# Designing a minibinder for deoxyuridine 5'-triphosphate nucleotidohydrolase

The target is deoxyuridine 5'-triphosphate nucleotidohydrolase: MMHIKLLPLNQDIAARYSNHKTHYPGDCGLDLFCPETITIPARKTVDVALGIKIAAYRIRDAEDRKNDNLRNVGWILAPRSSISRTPLRVSNSIGIIDAAYRGEIRVALDNISEEPYTIQQGDRLVQVVSYDGEEITYEIVEQLDATERGERGFGSTGR

The starting binder: DRNSRYVPLAVMLDGKVMAYAEVEIGNPDYLPPGEVVFDPTIISFPGVTEDEARKVADRIKELLSKYADVSVSYRRDGDRWVFNVRGRKR

In silico complex, binder last:
């Protein structure tokens, strides 16, 4: 099982994730919200900040949870199936997020159409996915574990 | 300092984020091994009341106490609150 610690960067985002429907048993994805309405011009790419930070942890069994024995792990930022109904595409197809990344979660979205496309606040275009398809749980937190990378946390490449 | 570590912090009361900061925790070369120091200034969002500011200060101390002995003072600055934080572990 993968456990997500989700740190919201402002009041509106915190409220949205607090009201978010909890995952169902067997779900391997956590939907992420677009925090604001953004128009992506025809044939352009826009880097969209999601207003959250995430740390992911592997939990092997109930004993690990009881002992707070959490292993920080990497995770996948993937498109939701709903994106196929839009002219938007995730520029790098999927994002592989290093365990120690503590930057704001961002997604680059291509508009492959000849018309502008507007993402509405609250749209869910991307999700967190575990490597192994195991169930995902999450909690809203006030802090993430210290790292040496800080907000520049994508390795040397800025991913 | 290359020895710095960073803690993202979103201080919440009743599910509402009152302040956000990235806290730099230093272990500079002039301190003995194992000692850390941090002294961030954290600024609240607008509209925080004095009672809420007191609770935010208490929460900051609680959240950062796993790293060091922490003291927090605060003052009003316009429509915001400024929290001066000091932590040091020996």
């Amino acid at each position: 099982m993968m456990h997500i610690k989700l740190l919201p960067l402002n009041q509106d985002i915190a409220a949205r994730y607090s009201n978010h429907k909890t995952h169902y048993p067997g779900d391997c994805g956590l939907d992420l919200f677009c925090p604001e309405t953004i128009t992506i011009p025809a044939r352009k790419t826009v880097d969209v900040a999601l207003g959250i930070k995430i740390a992911a942890y592997r939990i092997r069994d109930a004993e690990d949870r009881k002992n707070d024995n959490l292993r920080n792990v990497g995770w996948i930022l993937a498109p939701r199936s709903s994106i196929s109904r839009t002219p938007l595409r995730v520029s790098n197809s999927i994002g592989i997020i290093d365990a120690a990344y503590r930057g704001e979660i961002r997604v680059a979205l291509d508009n492959i159409s000849e018309e502008p496309y507007t993402i509405q606040q609250g749209d869910r275009l991307v999700q967190v996915v575990s490597y192994d398809g195991e169930e995902i749980t999450y909690e809203i937190v006030e802090q993430l574990d210290a790292t040496e990378r800080g907000e520049r946390g994508f390795g040397s490449t800025g991913r | 300092d290359r020895n710095s570590r960073y803690v993202p912090l979103a201080v919440m009361l009743d599910g509402k984020v009152m302040a956000y900061a990235e806290v730099e925790i230093g272990n500079p070369d002039y301190l003995p091994p194992g000692e850390v120091v941090f002294d961030p200034t954290i600024i609240s969002f607008p509209g925080v009341t004095e009672d809420e500011a007191r609770k935010v200060a208490d929460r900051i101390k609680e959240l950062l106490s796993k790293y060091a002995d922490v003291s927090v003072s605060y003052r009003r600055d316009g429509d915001r609150w400024v929290f001066n934080v000091r932590g040091r572990k020996r």

All complexes here are computer models, so the structures and binding outcomes are predicted rather than measured.

## A10R and V11A

In the binder's first strand, Ala10 rests on target Leu7 and makes a backbone hydrogen bond with target Glu142, which binder Val11 only grazes. Swapping both, as A10R and V11A, sharply decreases predicted affinity. No reliable pose emerges. Arginine may be too large for this spot, though the valine swap could contribute.

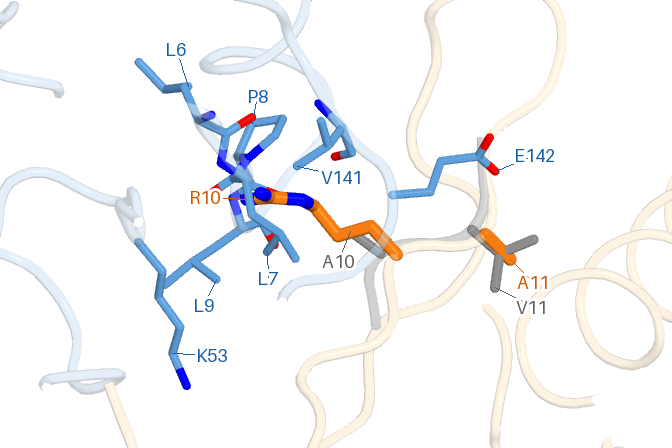
A10R and V11A overlaid on the earlier pose near target Leu7 and Glu142, with old side chains gray, new ones orange and target residues blue. Each close-up shows one of several predicted models, with close polar atoms joined by dashes; the discussion ignores those that don't recur across predictions.

## L9Y and E22A

Binder Leu9 brushes target Leu7, Glu142 and Gln143, while binder Glu22 lies just within reach of target Lys53. With L9Y and E22A, the mutant is far less likely to bind, by the model. Its placement is uncertain; either a bulky ring or the loss of a negative charge near the lysine could be responsible.

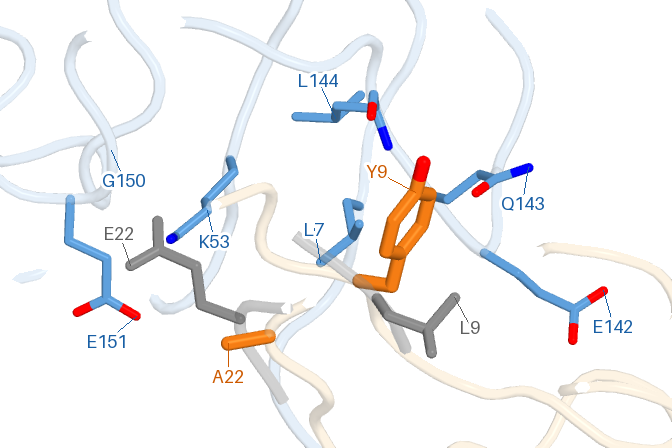
L9Y and E22A overlaid on the earlier pose near target Leu7, Lys53 and Gln143.

## V17T and F45M

Val17, in the binder's second strand, sits against target Asn10 and Gln11, and the binder's loop residue Phe45 skims target Leu9 and Gln11. V17T with F45M leaves predicted affinity essentially unchanged, and neither is kept. Thr17 hydrogen-bonds to the target's Pro8 backbone and touches its Leu9 and Asn10, while Met45 also meets Asn10. The new bond may merely repay the cost of taking a hydroxyl out of water.

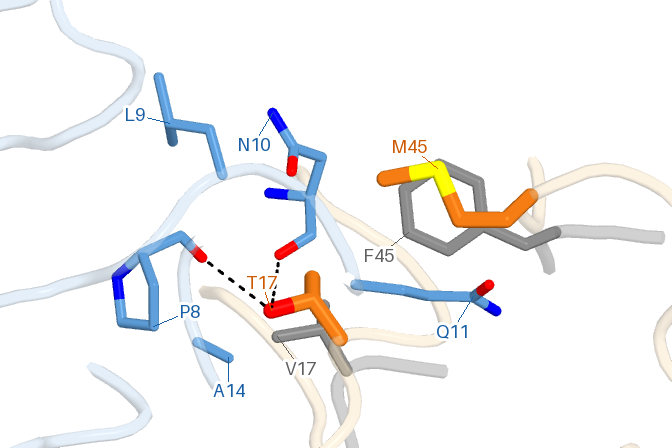
V17T and F45M beside target Pro8, Leu9, Asn10 and Gln11.

## V17P and R75E

V17P alters the same contact with target Asn10 and Gln11, and R75E reverses a binder charge that has no stable partner on the target. The pair is expected to reduce affinity. The model finds no convincing pose, so contacts cannot separate the two effects.

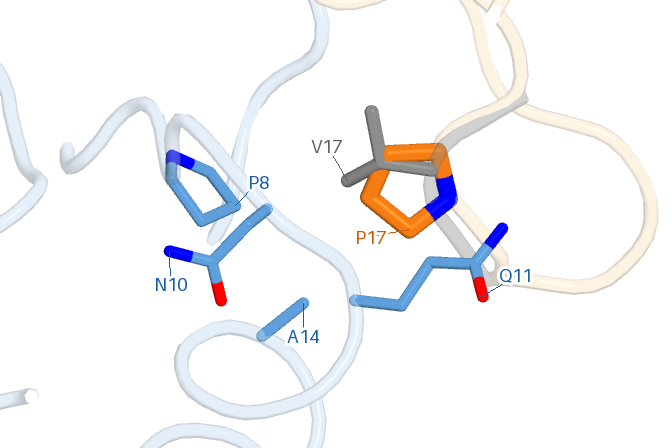
V17P near target Pro8, Asn10 and Gln11.

## P32K

P32K replaces a binder loop proline that makes no lasting contact with the target. Predicted affinity increases, and this becomes the best design so far. Lys32 stays clear of the target too, so the contacts do not explain the gain.

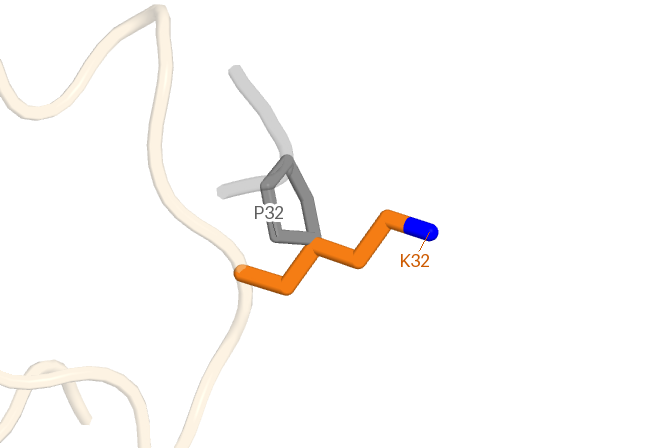
P32K, with the old binder overlaid on the new pose and no target residue close enough to draw.

## R5L and L9E

Binder Arg5 lies on target Ala146 and Thr147, and binder Leu9 sits at the fringe of the interface. After R5L and L9E, the mutant is about as likely to bind, by the model, and is set aside. Leu5 contacts target Ala146 and Glu148. Glu9 hydrogen-bonds to target Gln143, which gains a contact with binder Val7 but loses one with binder Leu63. These changes may roughly cancel.

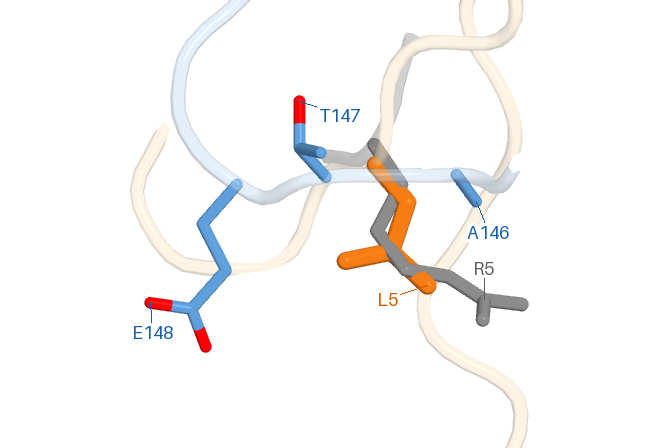
R5L beside target Ala146, Thr147 and Glu148.

## P8W and V17P

Binder Pro8 nestles against target Lys53 and Leu144, with a backbone hydrogen bond to the latter. Binder Val17 now touches target Pro8 and Asn10. Combining P8W and V17P is expected to reduce affinity greatly. No dependable pose remains. Tryptophan plausibly overfills the proline's niche, but its effect is not isolated.

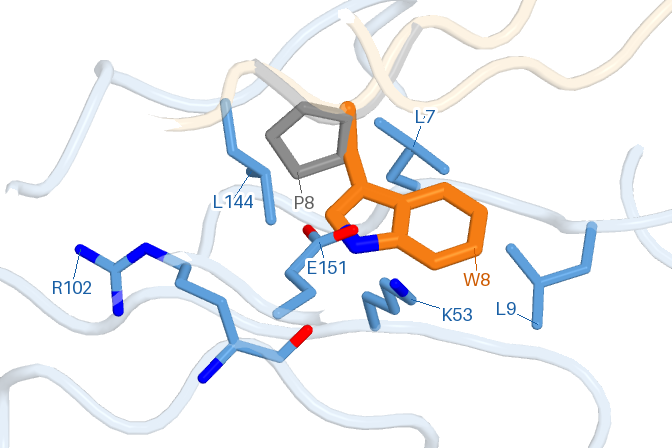
P8W overlaid on the earlier pose near target Lys53, Arg102 and Leu144.

## L9I and V11T

L9I and V11T change two binder residues that lightly touch target Glu142, with Leu9 also near target Leu7 and Gln143. This mutant is more likely to bind, by the model, and both swaps are carried forward. The contacts stay just as light. Isoleucine branches close to the backbone and may steady the strand, while threonine may suit an exposed position better than valine.

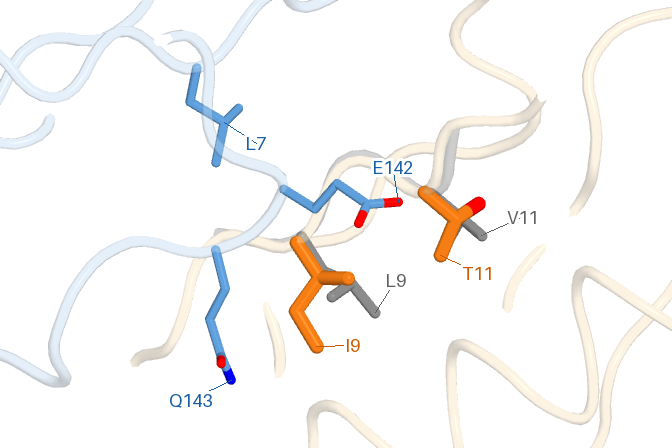
L9I and V11T beside target Leu7, Glu142 and Gln143.

## I9L and V17P

I9L restores the binder's leucine near target Gln143, and V17P replaces the valine touching target Pro8 and Asn10. Predicted affinity decreases. Leu9 keeps the same glancing contacts, whereas Pro17 meets target Gln11 and Ala14, with a backbone hydrogen bond to Gln11. That shift may be a poor trade.

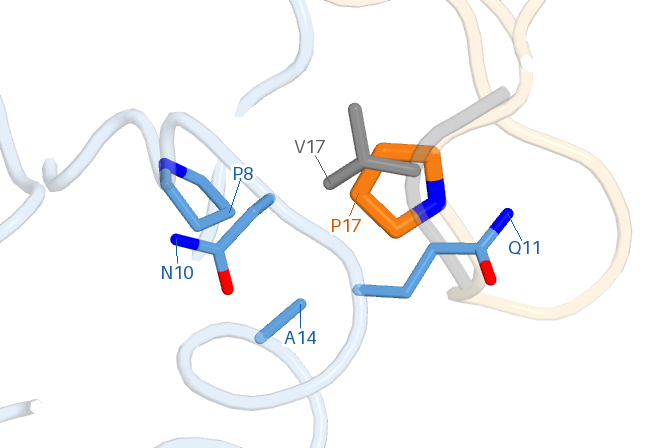
V17P among target Pro8, Asn10, Gln11 and Ala14.

## V17P

Here V17P alone changes the binder's contact with target Pro8 and Asn10. The result is a large decrease in predicted affinity. Pro17 reaches target Asn10, Gln11 and Ala14 but leaves Pro8, and binder Phe45 loses target Gln11. Proline has no backbone NH and may distort the strand. It could account for the preceding mutant's decline without any help from I9L.

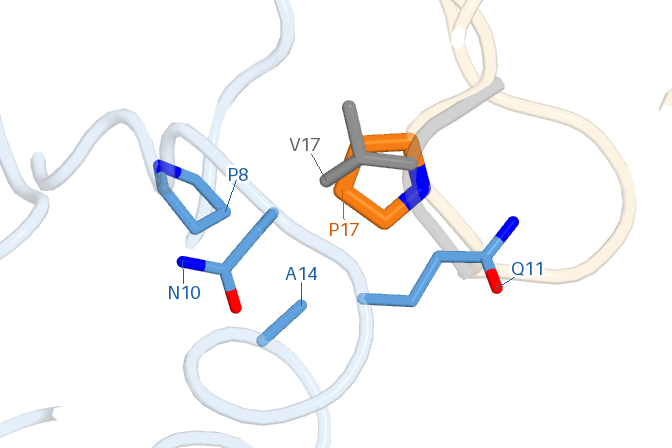
V17P beside target Pro8, Asn10, Gln11 and Ala14.

## R5S and G26R

R5S shortens the binder side chain lying on target Ala146 and Thr147, and G26R replaces a binder loop glycine with no persistent target contact. The mutant is less likely to bind, by the model. Ser5 only skims the target, and Arg26 finds no partner. Lost packing or a loop that needs glycine's flexibility could explain it.

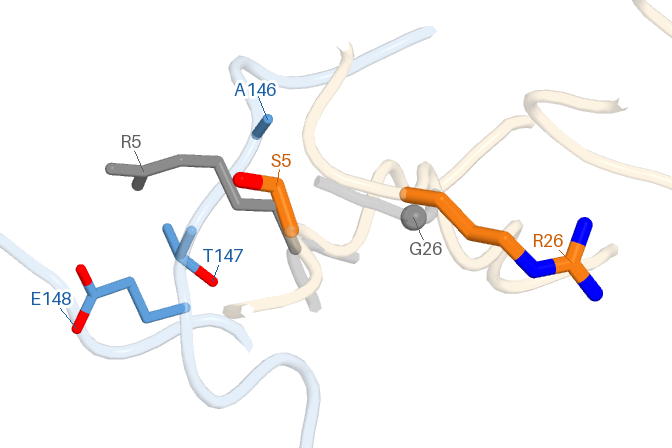
R5S and G26R, with target Ala146, Thr147 and Glu148.

## R5S and Y20N

R5S is now paired with Y20N. Tyr20, in the binder's second strand, covers target Leu7 and Leu9 and hydrogen-bonds to target Lys53. These swaps are expected to enhance affinity, giving a new best design so far. Asn20 touches target Leu9 and hydrogen-bonds to its backbone, and binder Ile9 settles onto target Gln143, although binder Tyr6 loses target Arg149.

A short amide bonded to backbone may be a firmer anchor than a tyrosine bonded to a flexible lysine. Ser5 again makes little contact, which suggests that G26R caused the previous decline, though neither was tested alone.

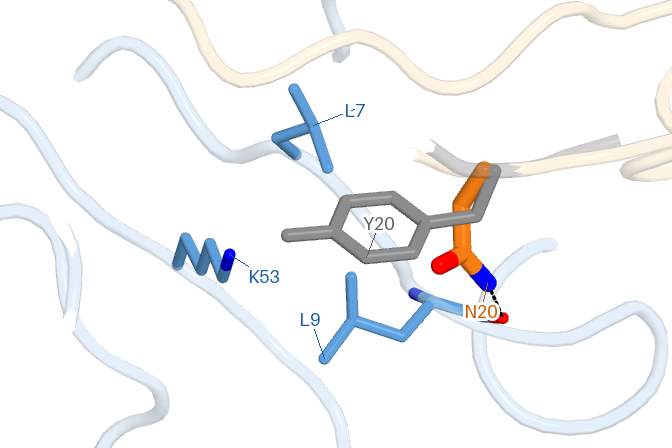
Y20N beside target Leu7, Leu9 and Lys53.

## P8N and V17P

Binder Pro8 contacts target Lys53, Arg102 and Leu144, while binder Val17 touches target Pro8 and Asn10 and makes a backbone hydrogen bond to Gln11. With P8N and V17P, predicted affinity decreases steeply. Asn8 retains target Leu144 and hydrogen-bonds to Lys53 but gives up Arg102, and binder Arg59 loses its packing on target Glu142. Since V17P is costly alone, the asparagine's share is unclear.

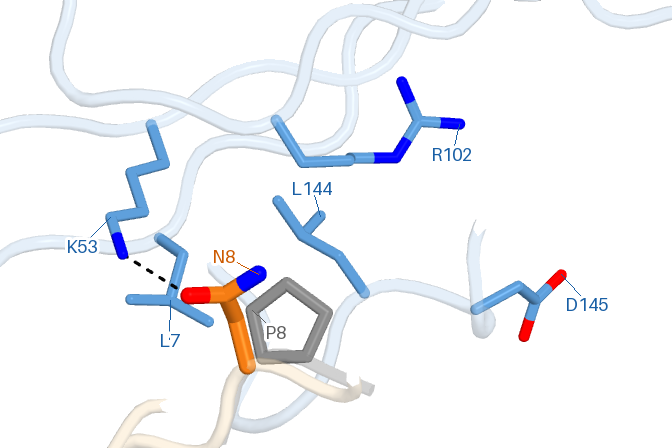
P8N beside target Lys53, Arg102 and Leu144.

## T11P and V17P

T11P replaces the binder threonine grazing target Glu142, and V17P the valine against target Pro8 and Asn10. Predicted affinity holds about level, and neither swap is adopted. Pro11 remains peripheral, and Pro17 touches target Asn10, Gln11 and Ala14. Binder Met12 picks up target Pro8, while binder Arg59 loses packing on target Glu142. The second proline seems to offset the first, for reasons the contacts do not reveal.

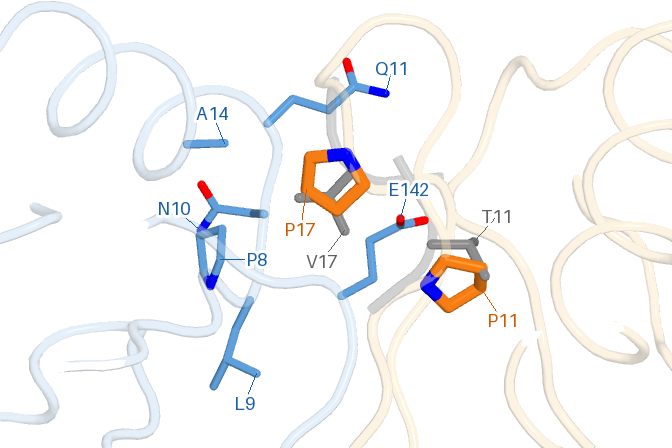
T11P and V17P near target Asn10, Gln11, Ala14 and Glu142.

## R59F and L64F

On the binder's helix, Arg59 forms a salt bridge with target Glu142, and Leu64 just reaches target Gln143. R59F with L64F makes the mutant much less likely to bind, by the model. It has no well-defined pose. Phenylalanine cannot supply the salt bridge, and a ring at 64 may also crowd the binder's fold.

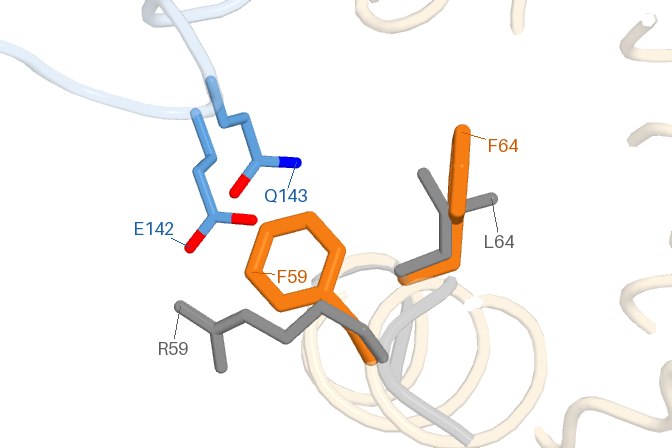
R59F and L64F overlaid on the earlier pose near target Glu142 and Gln143.

## V17P

V17P is made alone in the design carrying Ser5 and Asn20, where binder Val17 touches target Pro8 and Asn10 and hydrogen-bonds to Gln11. The swap is expected to reduce affinity substantially. Pro17 keeps that bond and adds target Ala14, but again leaves target Pro8, which binder Met12 takes up. With so many contacts intact, strand strain is a plausible cause.

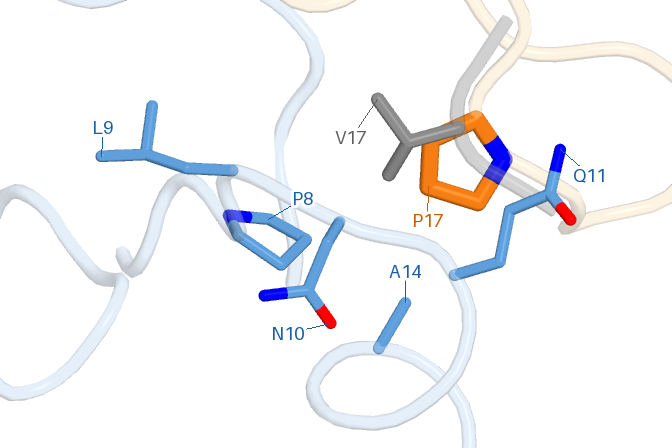
V17P beside target Pro8, Leu9, Asn10, Gln11 and Ala14.

## What the target wants from a binder

The best design overall carries R5S, L9I, V11T, Y20N and P32K. Its interface is confidently modelled, and its predicted affinity is far above that of the starting binder.

Its sequence: DRNSSYVPIATMLDGKVMANAEVEIGNPDYLKPGEVVFDPTIISFPGVTEDEARKVADRIKELLSKYADVSVSYRRDGDRWVFNVRGRKR

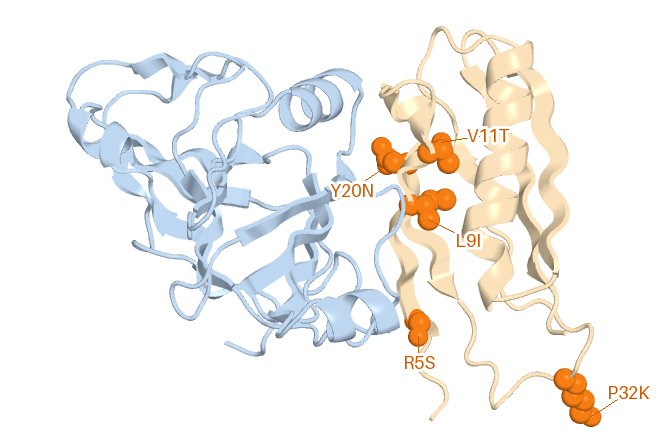
The final complex, with the target pale blue, the binder pale orange and the changed side chains as orange spheres.

The predictions favor a binder strand that runs along the target's Glu142 to Thr147 segment, making backbone hydrogen bonds from binder Tyr6, Pro8, Ala10 and Met12. Compact side chains appear to suit binder positions 8 and 10, and Met12 provides nonpolar cover for target Ile140. From the helix, binder Arg59 supplies a positive partner for target Glu142, and binder Leu63 holds target Gln143.

Along the target's Pro8 to Gln11 stretch, the models favor valine at binder position 17, with threonine apparently tolerated, and a short hydrogen-bonding amide at 20. Isoleucine at 9 with threonine at 11, and lysine at 32, also raise predicted affinity despite little direct contact. Position 5 does not seem to need a long side chain.

The clearest thing to avoid is proline at binder position 17, which reduces predicted affinity in every combination except with T11P. Bulky residues at 8, 9 and 10, phenylalanines at 59 and 64, and arginine at 26 also look unfavorable, though each was tried only alongside another swap.